Side-chain swaps in a nanobody against a bacterial peptidase C-terminal domain protein

The target is a peptidase C-terminal archaeal/bacterial domain-containing protein from a Campylobacterales bacterium. Its site is a face of β-strands bordered by loops, with aromatic, aliphatic and polar side chains.

Target sequence: MRNLKQAGYNYMSTRGTLLKRGHYKTFKVFFYKGNSYAIFGTGDKSVKDLDVQVYDKDWNVVAEDYANSGPIYAVQVSPEQTGVFYVRTSMYDGKGYFFQTIGWK

The binder is a 117-residue nanobody that starts as: EVQLVESGGGLVQTGGSLRLSCTASGSPFGVIFSGWYRQVPGTQYELVAGIFFGVLVLYEDSVKGRFTISRDNAKNTLYLQMNSLKPEDTGMYYCAGVFSSSFKASWGQGTQVTVSS

All structures and binding effects here come from computation rather than measurement, and may be mistaken. Numbering is sequential along each chain, not by an antibody scheme. Every swap is in the binder, and each mutant is made from and compared with the reference, the best design so far.

1. What does V31T in CDR1 do to the starting design? Prediction: The swap is expected to be neutral, and the reference stays. V31 only grazes target A7, and threonine likewise brushes target Q6 and A7. With so little contact, a hydroxyl in place of a methyl probably matters little.

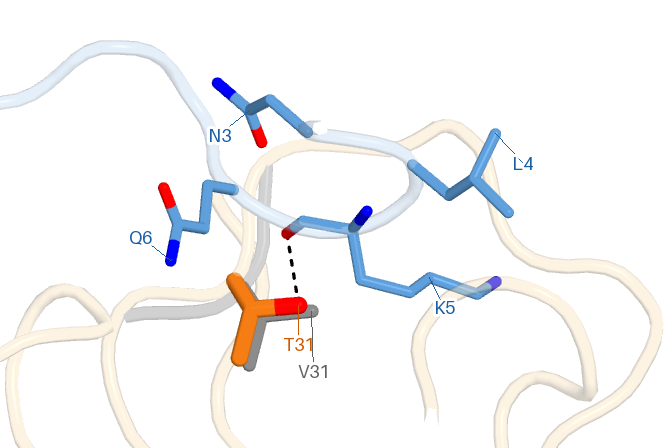
V31T near target N3, L4, K5 and Q6, with the old side chain gray, the new one orange and target residues blue. Here and below, any dashes link polar atoms that lie close in one sampled model; some don't hold up in repeat predictions, and the text doesn't count them.

2. How does L56Y + V98L + F103Y fare? Prediction: This mutant is predicted to be deleterious and is dropped. In CDR2, Y56 rests against target Y11 and T14, where leucine made only glancing contact. In CDR3, L98 keeps target F40 and adds A74. Y103 keeps target A38 and Q76 and hydrogen-bonds to Y9, but gives up A74, V75 and a backbone hydrogen bond to N68. Those losses may outweigh the gains, though no swap is tested alone.

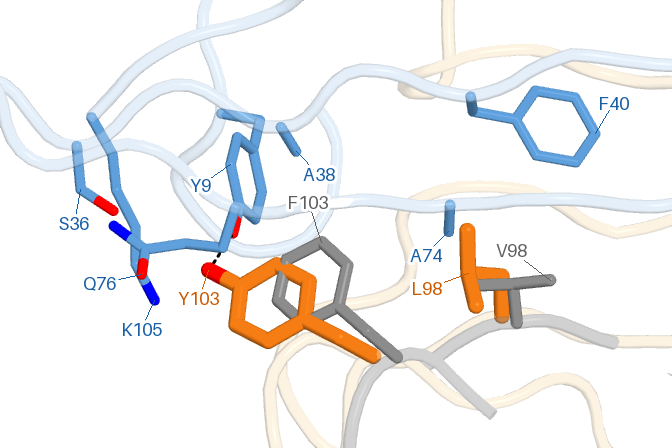
F103Y and V98L among target Y9, A38, F40, A74 and Q76.

3. What follows from F103T alone? Prediction: It is predicted to destabilize the complex greatly, so F103 stays. The ring lies against target A38, A74, V75 and Q76, a mostly nonpolar strand patch, whereas the mutant cannot be placed reliably on the target. Threonine is probably too small and polar to cover this surface.

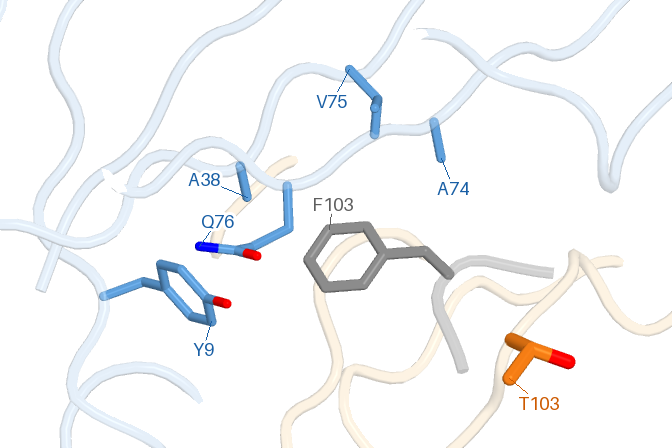
F103T laid onto the reference pose, beside target A38, A74, V75 and Q76.

4. What is the effect of F52Q in CDR2? Prediction: The swap is predicted to be beneficial, and this mutant becomes the reference. F52 contacts target F40 and F99; glutamine keeps F40 and hydrogen-bonds to target T101. Elsewhere, binder I32, Y37 and V98 gain contact with target F40, P71 and A74, respectively. An amide seems to suit this spot because it can pair with a hydroxyl lying among aromatic rings.

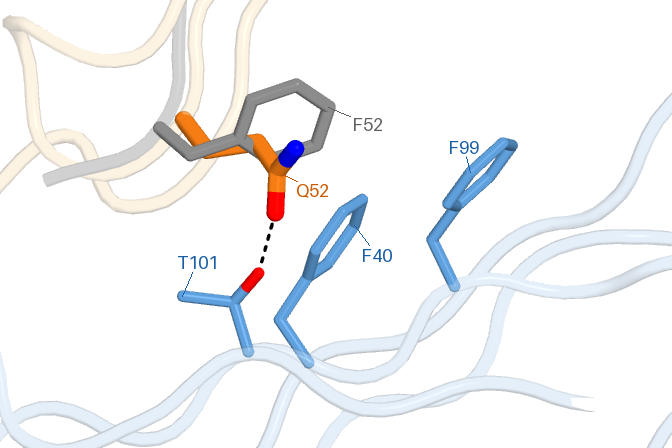
F52Q with target F40, F99 and T101.

5. With Q52 in place, what does G30S + I32R + V55I do? Prediction: A strongly deleterious effect is predicted, and none of the swaps is kept. In the reference, G30 skims target A7, V55 has no lasting contact, and I32 sits against target Y9 and F40. The mutant has no dependable pose. Putting a charge on that aromatic patch is a plausible cause, but the other swaps may contribute.

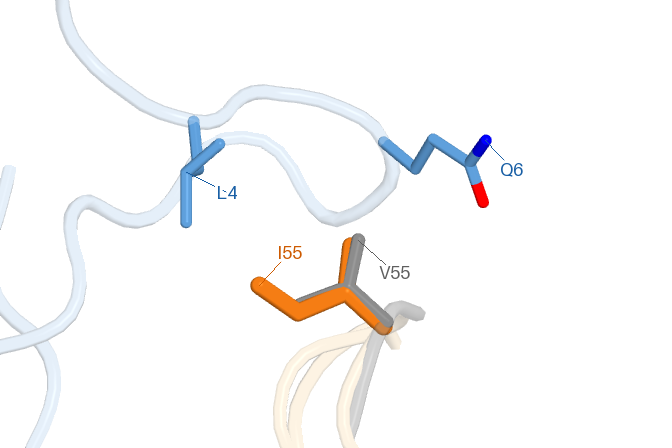
V55I laid onto the reference pose, near target L4 and Q6.

6. How does F53L + V98Y + F103T compare? Prediction: It is predicted to destabilize the complex severely and is set aside. The reference has F53 against target Y9, A38, T101, I102 and G103, and V98 against target F40 and A74. No trustworthy arrangement emerges for the mutant. F103T was very damaging alone and could suffice, so little can be inferred about its companions.

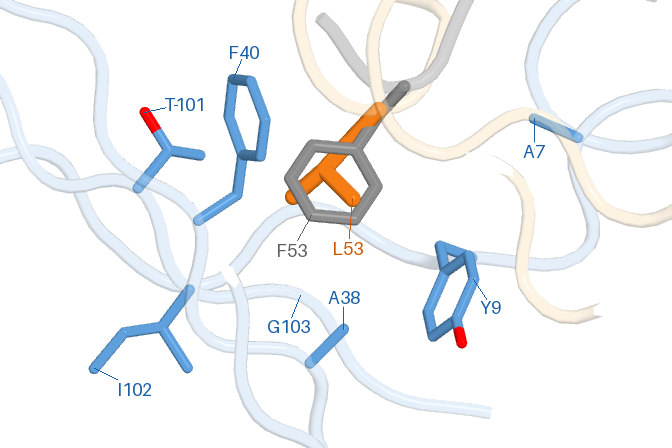
F53L among target Y9, A38, F40, T101, I102 and G103.

7. What happens with I32L + V55W + F103I? Prediction: The combination is predicted to stabilize the complex and becomes the reference. L32 keeps target Y9 and F40 and adds A7. Where valine had no stable partner, W55 lies against target R2, N3 and Y11 and hydrogen-bonds to the N3 backbone. I103 covers the same strand patch as phenylalanine and adds target Y9, while losing the backbone bond to N68. Elsewhere, the backbone of binder V31 gains a hydrogen bond to target Q6, and binder F53 trades target A38, I102 and G103 for K5. Tryptophan's reach to the target's N-terminal loop is an attractive explanation, but the credit belongs to the set.

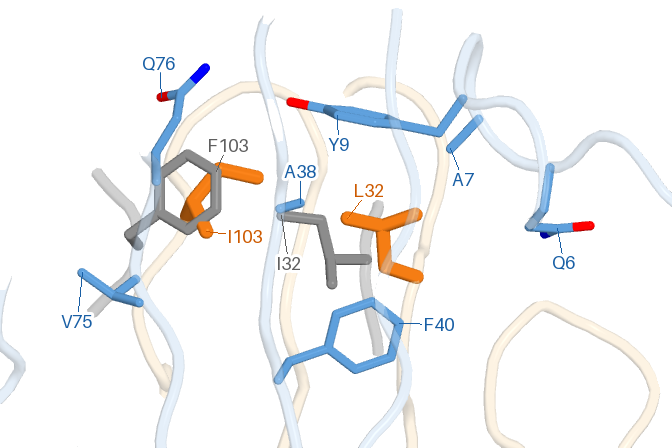
F103I and I32L with target A7, Y9, A38, F40, V75 and Q76.

8. What does V31D do in this background? Prediction: Aspartate is predicted to be highly deleterious, so valine stays. The backbone hydrogen bond to target Q6 disappears, and D31 merely brushes target A7. The binder shifts, its L32 leaving target A7 and F40 and its Q44 leaving target K48. Since threonine was tolerated in the starting design, the trouble may be charge more than polarity, although the backgrounds differ.

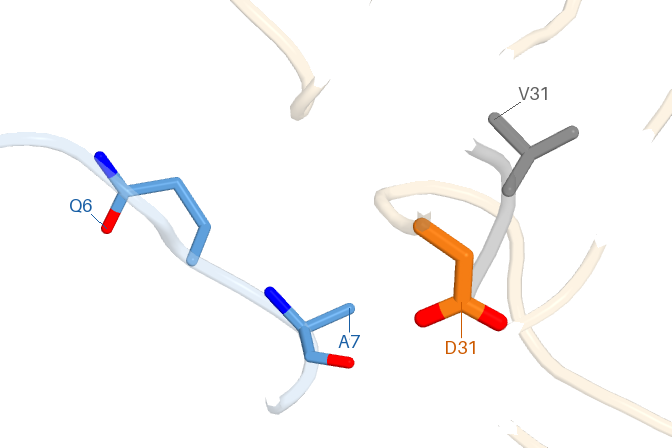
V31D beside target Q6 and A7.

9. How does the complex respond to F33Y in CDR1? Prediction: The swap is predicted to be neutral and is not carried forward. Either ring rests on target F40, T42 and I72, and binder L47 picks up target D44. The shared ring apparently does the work, with the hydroxyl adding little.

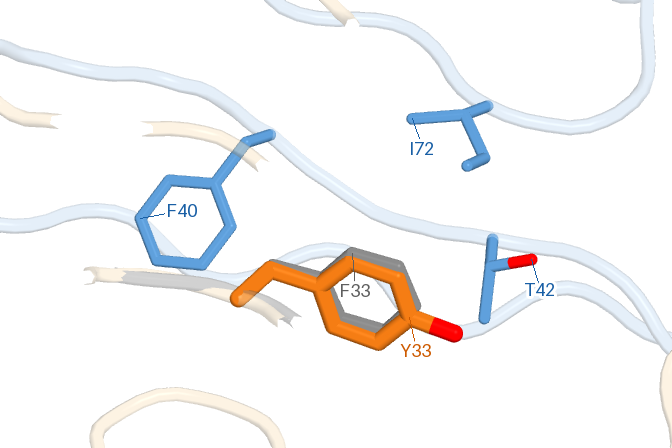
F33Y against target F40, T42 and I72.

10. What about V31L + F33Y + S34A? Prediction: Together they are predicted to destabilize the complex, and the reference stands. Y33 retains the ring's contacts, and neither serine nor alanine at 34 steadily engages the target. L31 only grazes target Q6 and A7, without the backbone bond. Binder F53 also loses target K5, and binder E60 its salt bridge to target K45. As F33Y alone was neutral, suspicion falls on V31L, though an indirect effect of S34A is possible.

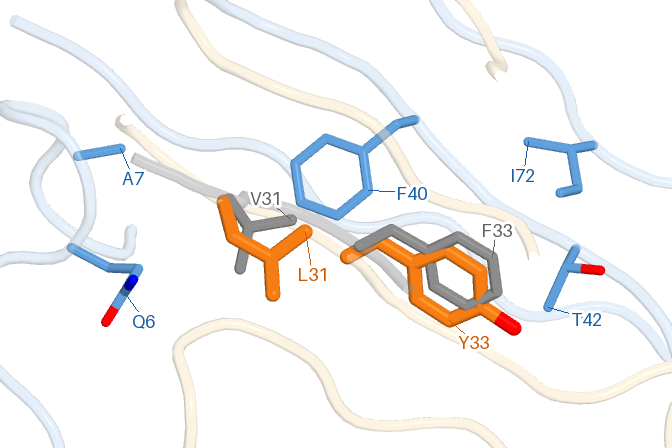
F33Y and V31L with target Q6, A7, F40, T42 and I72.

11. What comes of G30K + F53V + L56I? Prediction: This mutant is predicted to be strongly deleterious and is discarded. F53 now nestles among target K5, Q6, Y9, N10, Y11, F40 and T101, and valine holds none of them. Positions 30 and 56 make faint contact at most, before or after. Binder V31, L32 and W55 also lose target Q6, A7 and Y11, respectively. Removing the ring is the likeliest cause, though it is not isolated here.

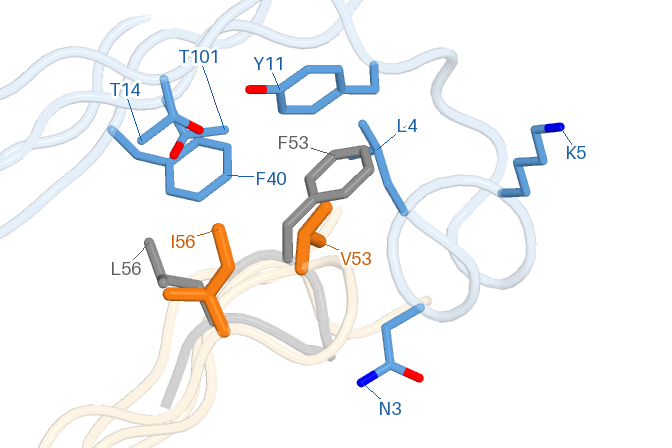
F53V and L56I near target K5, Y11, T14, F40 and T101.

12. What is the result of I103T? Prediction: A large destabilization is predicted, so I103 stays. Isoleucine covers target Y9, A38, A74, V75 and Q76, while the mutant finds no convincing placement. Both side chains are β-branched, so the difference probably lies in nonpolar bulk, in agreement with F103T.

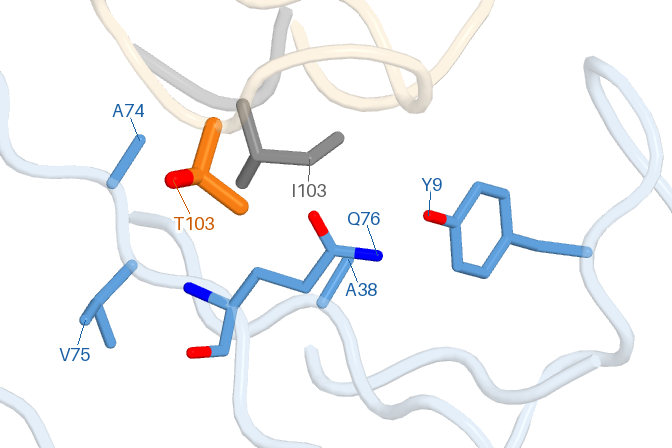
I103T laid onto the reference pose, beside target Y9, A38, A74, V75 and Q76.

13. How does F53L fare by itself? Prediction: Leucine is predicted to be severely deleterious, and F53 is retained. Of the ring's partners, L53 keeps only target Y11 and F40, and binder I103 loses target Y9 and A38. Hydrophobicity alone seems insufficient; a broad, flat ring probably fills the space between loop and strands better.

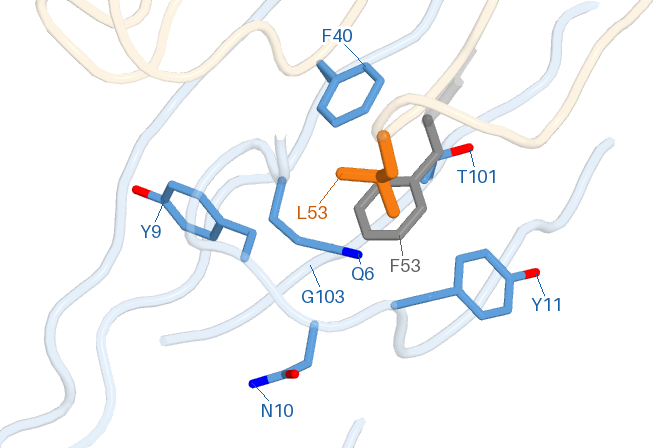
F53L among target Q6, Y9, N10, Y11, F40 and T101.

14. What does Q52H + A96M + K104V do? Prediction: The set is predicted to destabilize the complex greatly and is rejected. In the reference, Q52 hydrogen-bonds to target T101 and the backbone of target F99, while A96 and K104 in CDR3 skim target I72 and A74, respectively. The mutant's position is too uncertain to read contacts from. Histidine may not reproduce the amide's geometry, or methionine may crowd its neighbors, but the cause is unresolved.

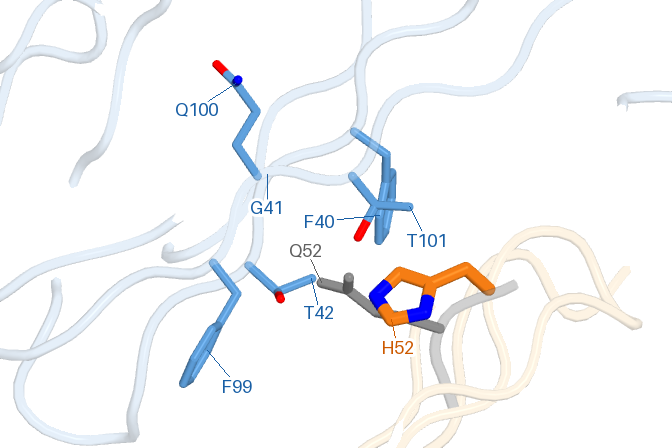
Q52H near target F40, T42, F99 and T101.

15. What is the effect of Q52S + F53L + L58F? Prediction: It is predicted to be deleterious, leaving the reference unchanged. S52 keeps the bond to target T101 but not to the F99 backbone, and F58 rests on target F99 as leucine did. L53 loses target K5 and N10, while binder V31 loses its bond to target Q6 and binder W55 leaves target Y11. Leucine holds more of the ring's partners here than in F53L alone, which may explain the milder penalty.

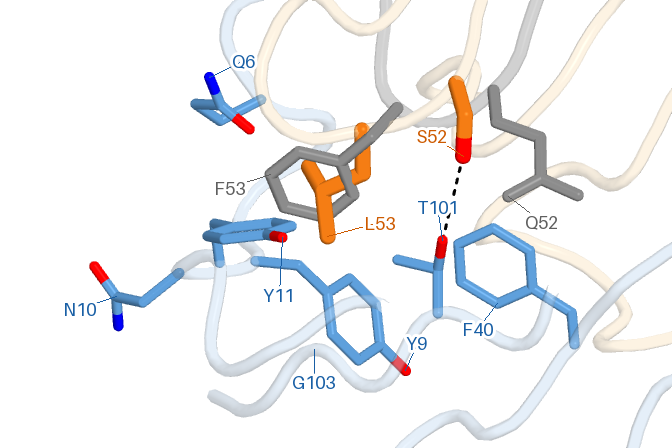
F53L and Q52S with target Q6, Y9, Y11, F40 and T101.

16. How does F53H + I103V + A105P compare? Prediction: A strongly deleterious effect is predicted, and the reference is kept. No reliable pose shows the new contacts. Histidine makes the ring beside target Y9 and Y11 polar, valine shortens the side chain over target A38 and V75, and proline constrains CDR3 where A105 meets target I72. Any of these could contribute.

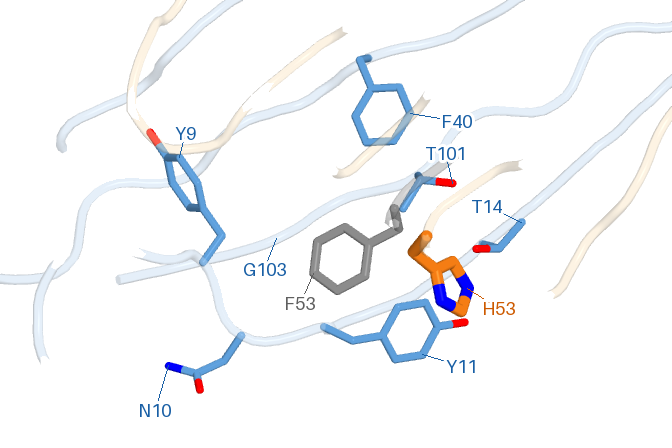
F53H among target Y9, N10, Y11, F40 and T101.

The best design overall is mutant 7, which carries I32L + F52Q + V55W + F103I relative to the start. It is predicted to form a far more stable complex than the starting design, with moderate confidence in the modelled interface.

Final sequence: EVQLVESGGGLVQTGGSLRLSCTASGSPFGVLFSGWYRQVPGTQYELVAGIQFGWLVLYEDSVKGRFTISRDNAKNTLYLQMNSLKPEDTGMYYCAGVFSSSIKASWGQGTQVTVSS

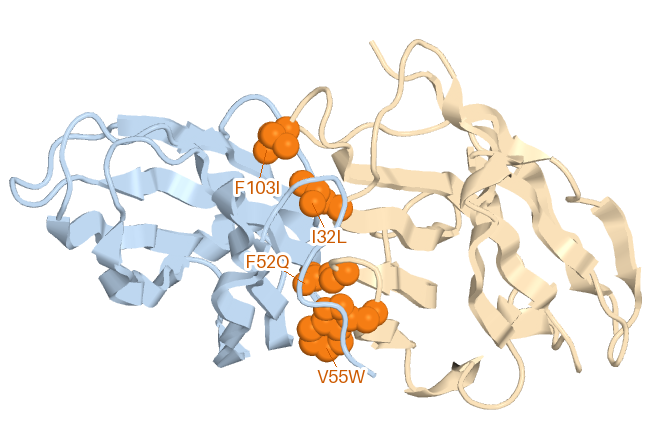
The whole final complex, with the target pale blue, the binder pale orange and the side chains that differ from the start as orange spheres.

The predictions favor a binder anchored by phenylalanine at 53, among target Y9, Y11 and F40, and by a sizeable nonpolar residue at 103, isoleucine or phenylalanine, over target A38, A74 and V75. They prefer glutamine at 52, hydrogen-bonded to target T101 and the F99 backbone, and accept phenylalanine or tyrosine at 33. L32, W55 and I103 are favored as a set, which extends contact along the target's N-terminal loop. Binder framework residues Y37 and W107 cover target P71 and I72, while binder Q44, E46 and E60 meet the target's K45 and K48, though no swap tests these positions. The clearest things to avoid, by these predictions, are threonine at 103, a smaller aliphatic side chain at 53 and aspartate at 31.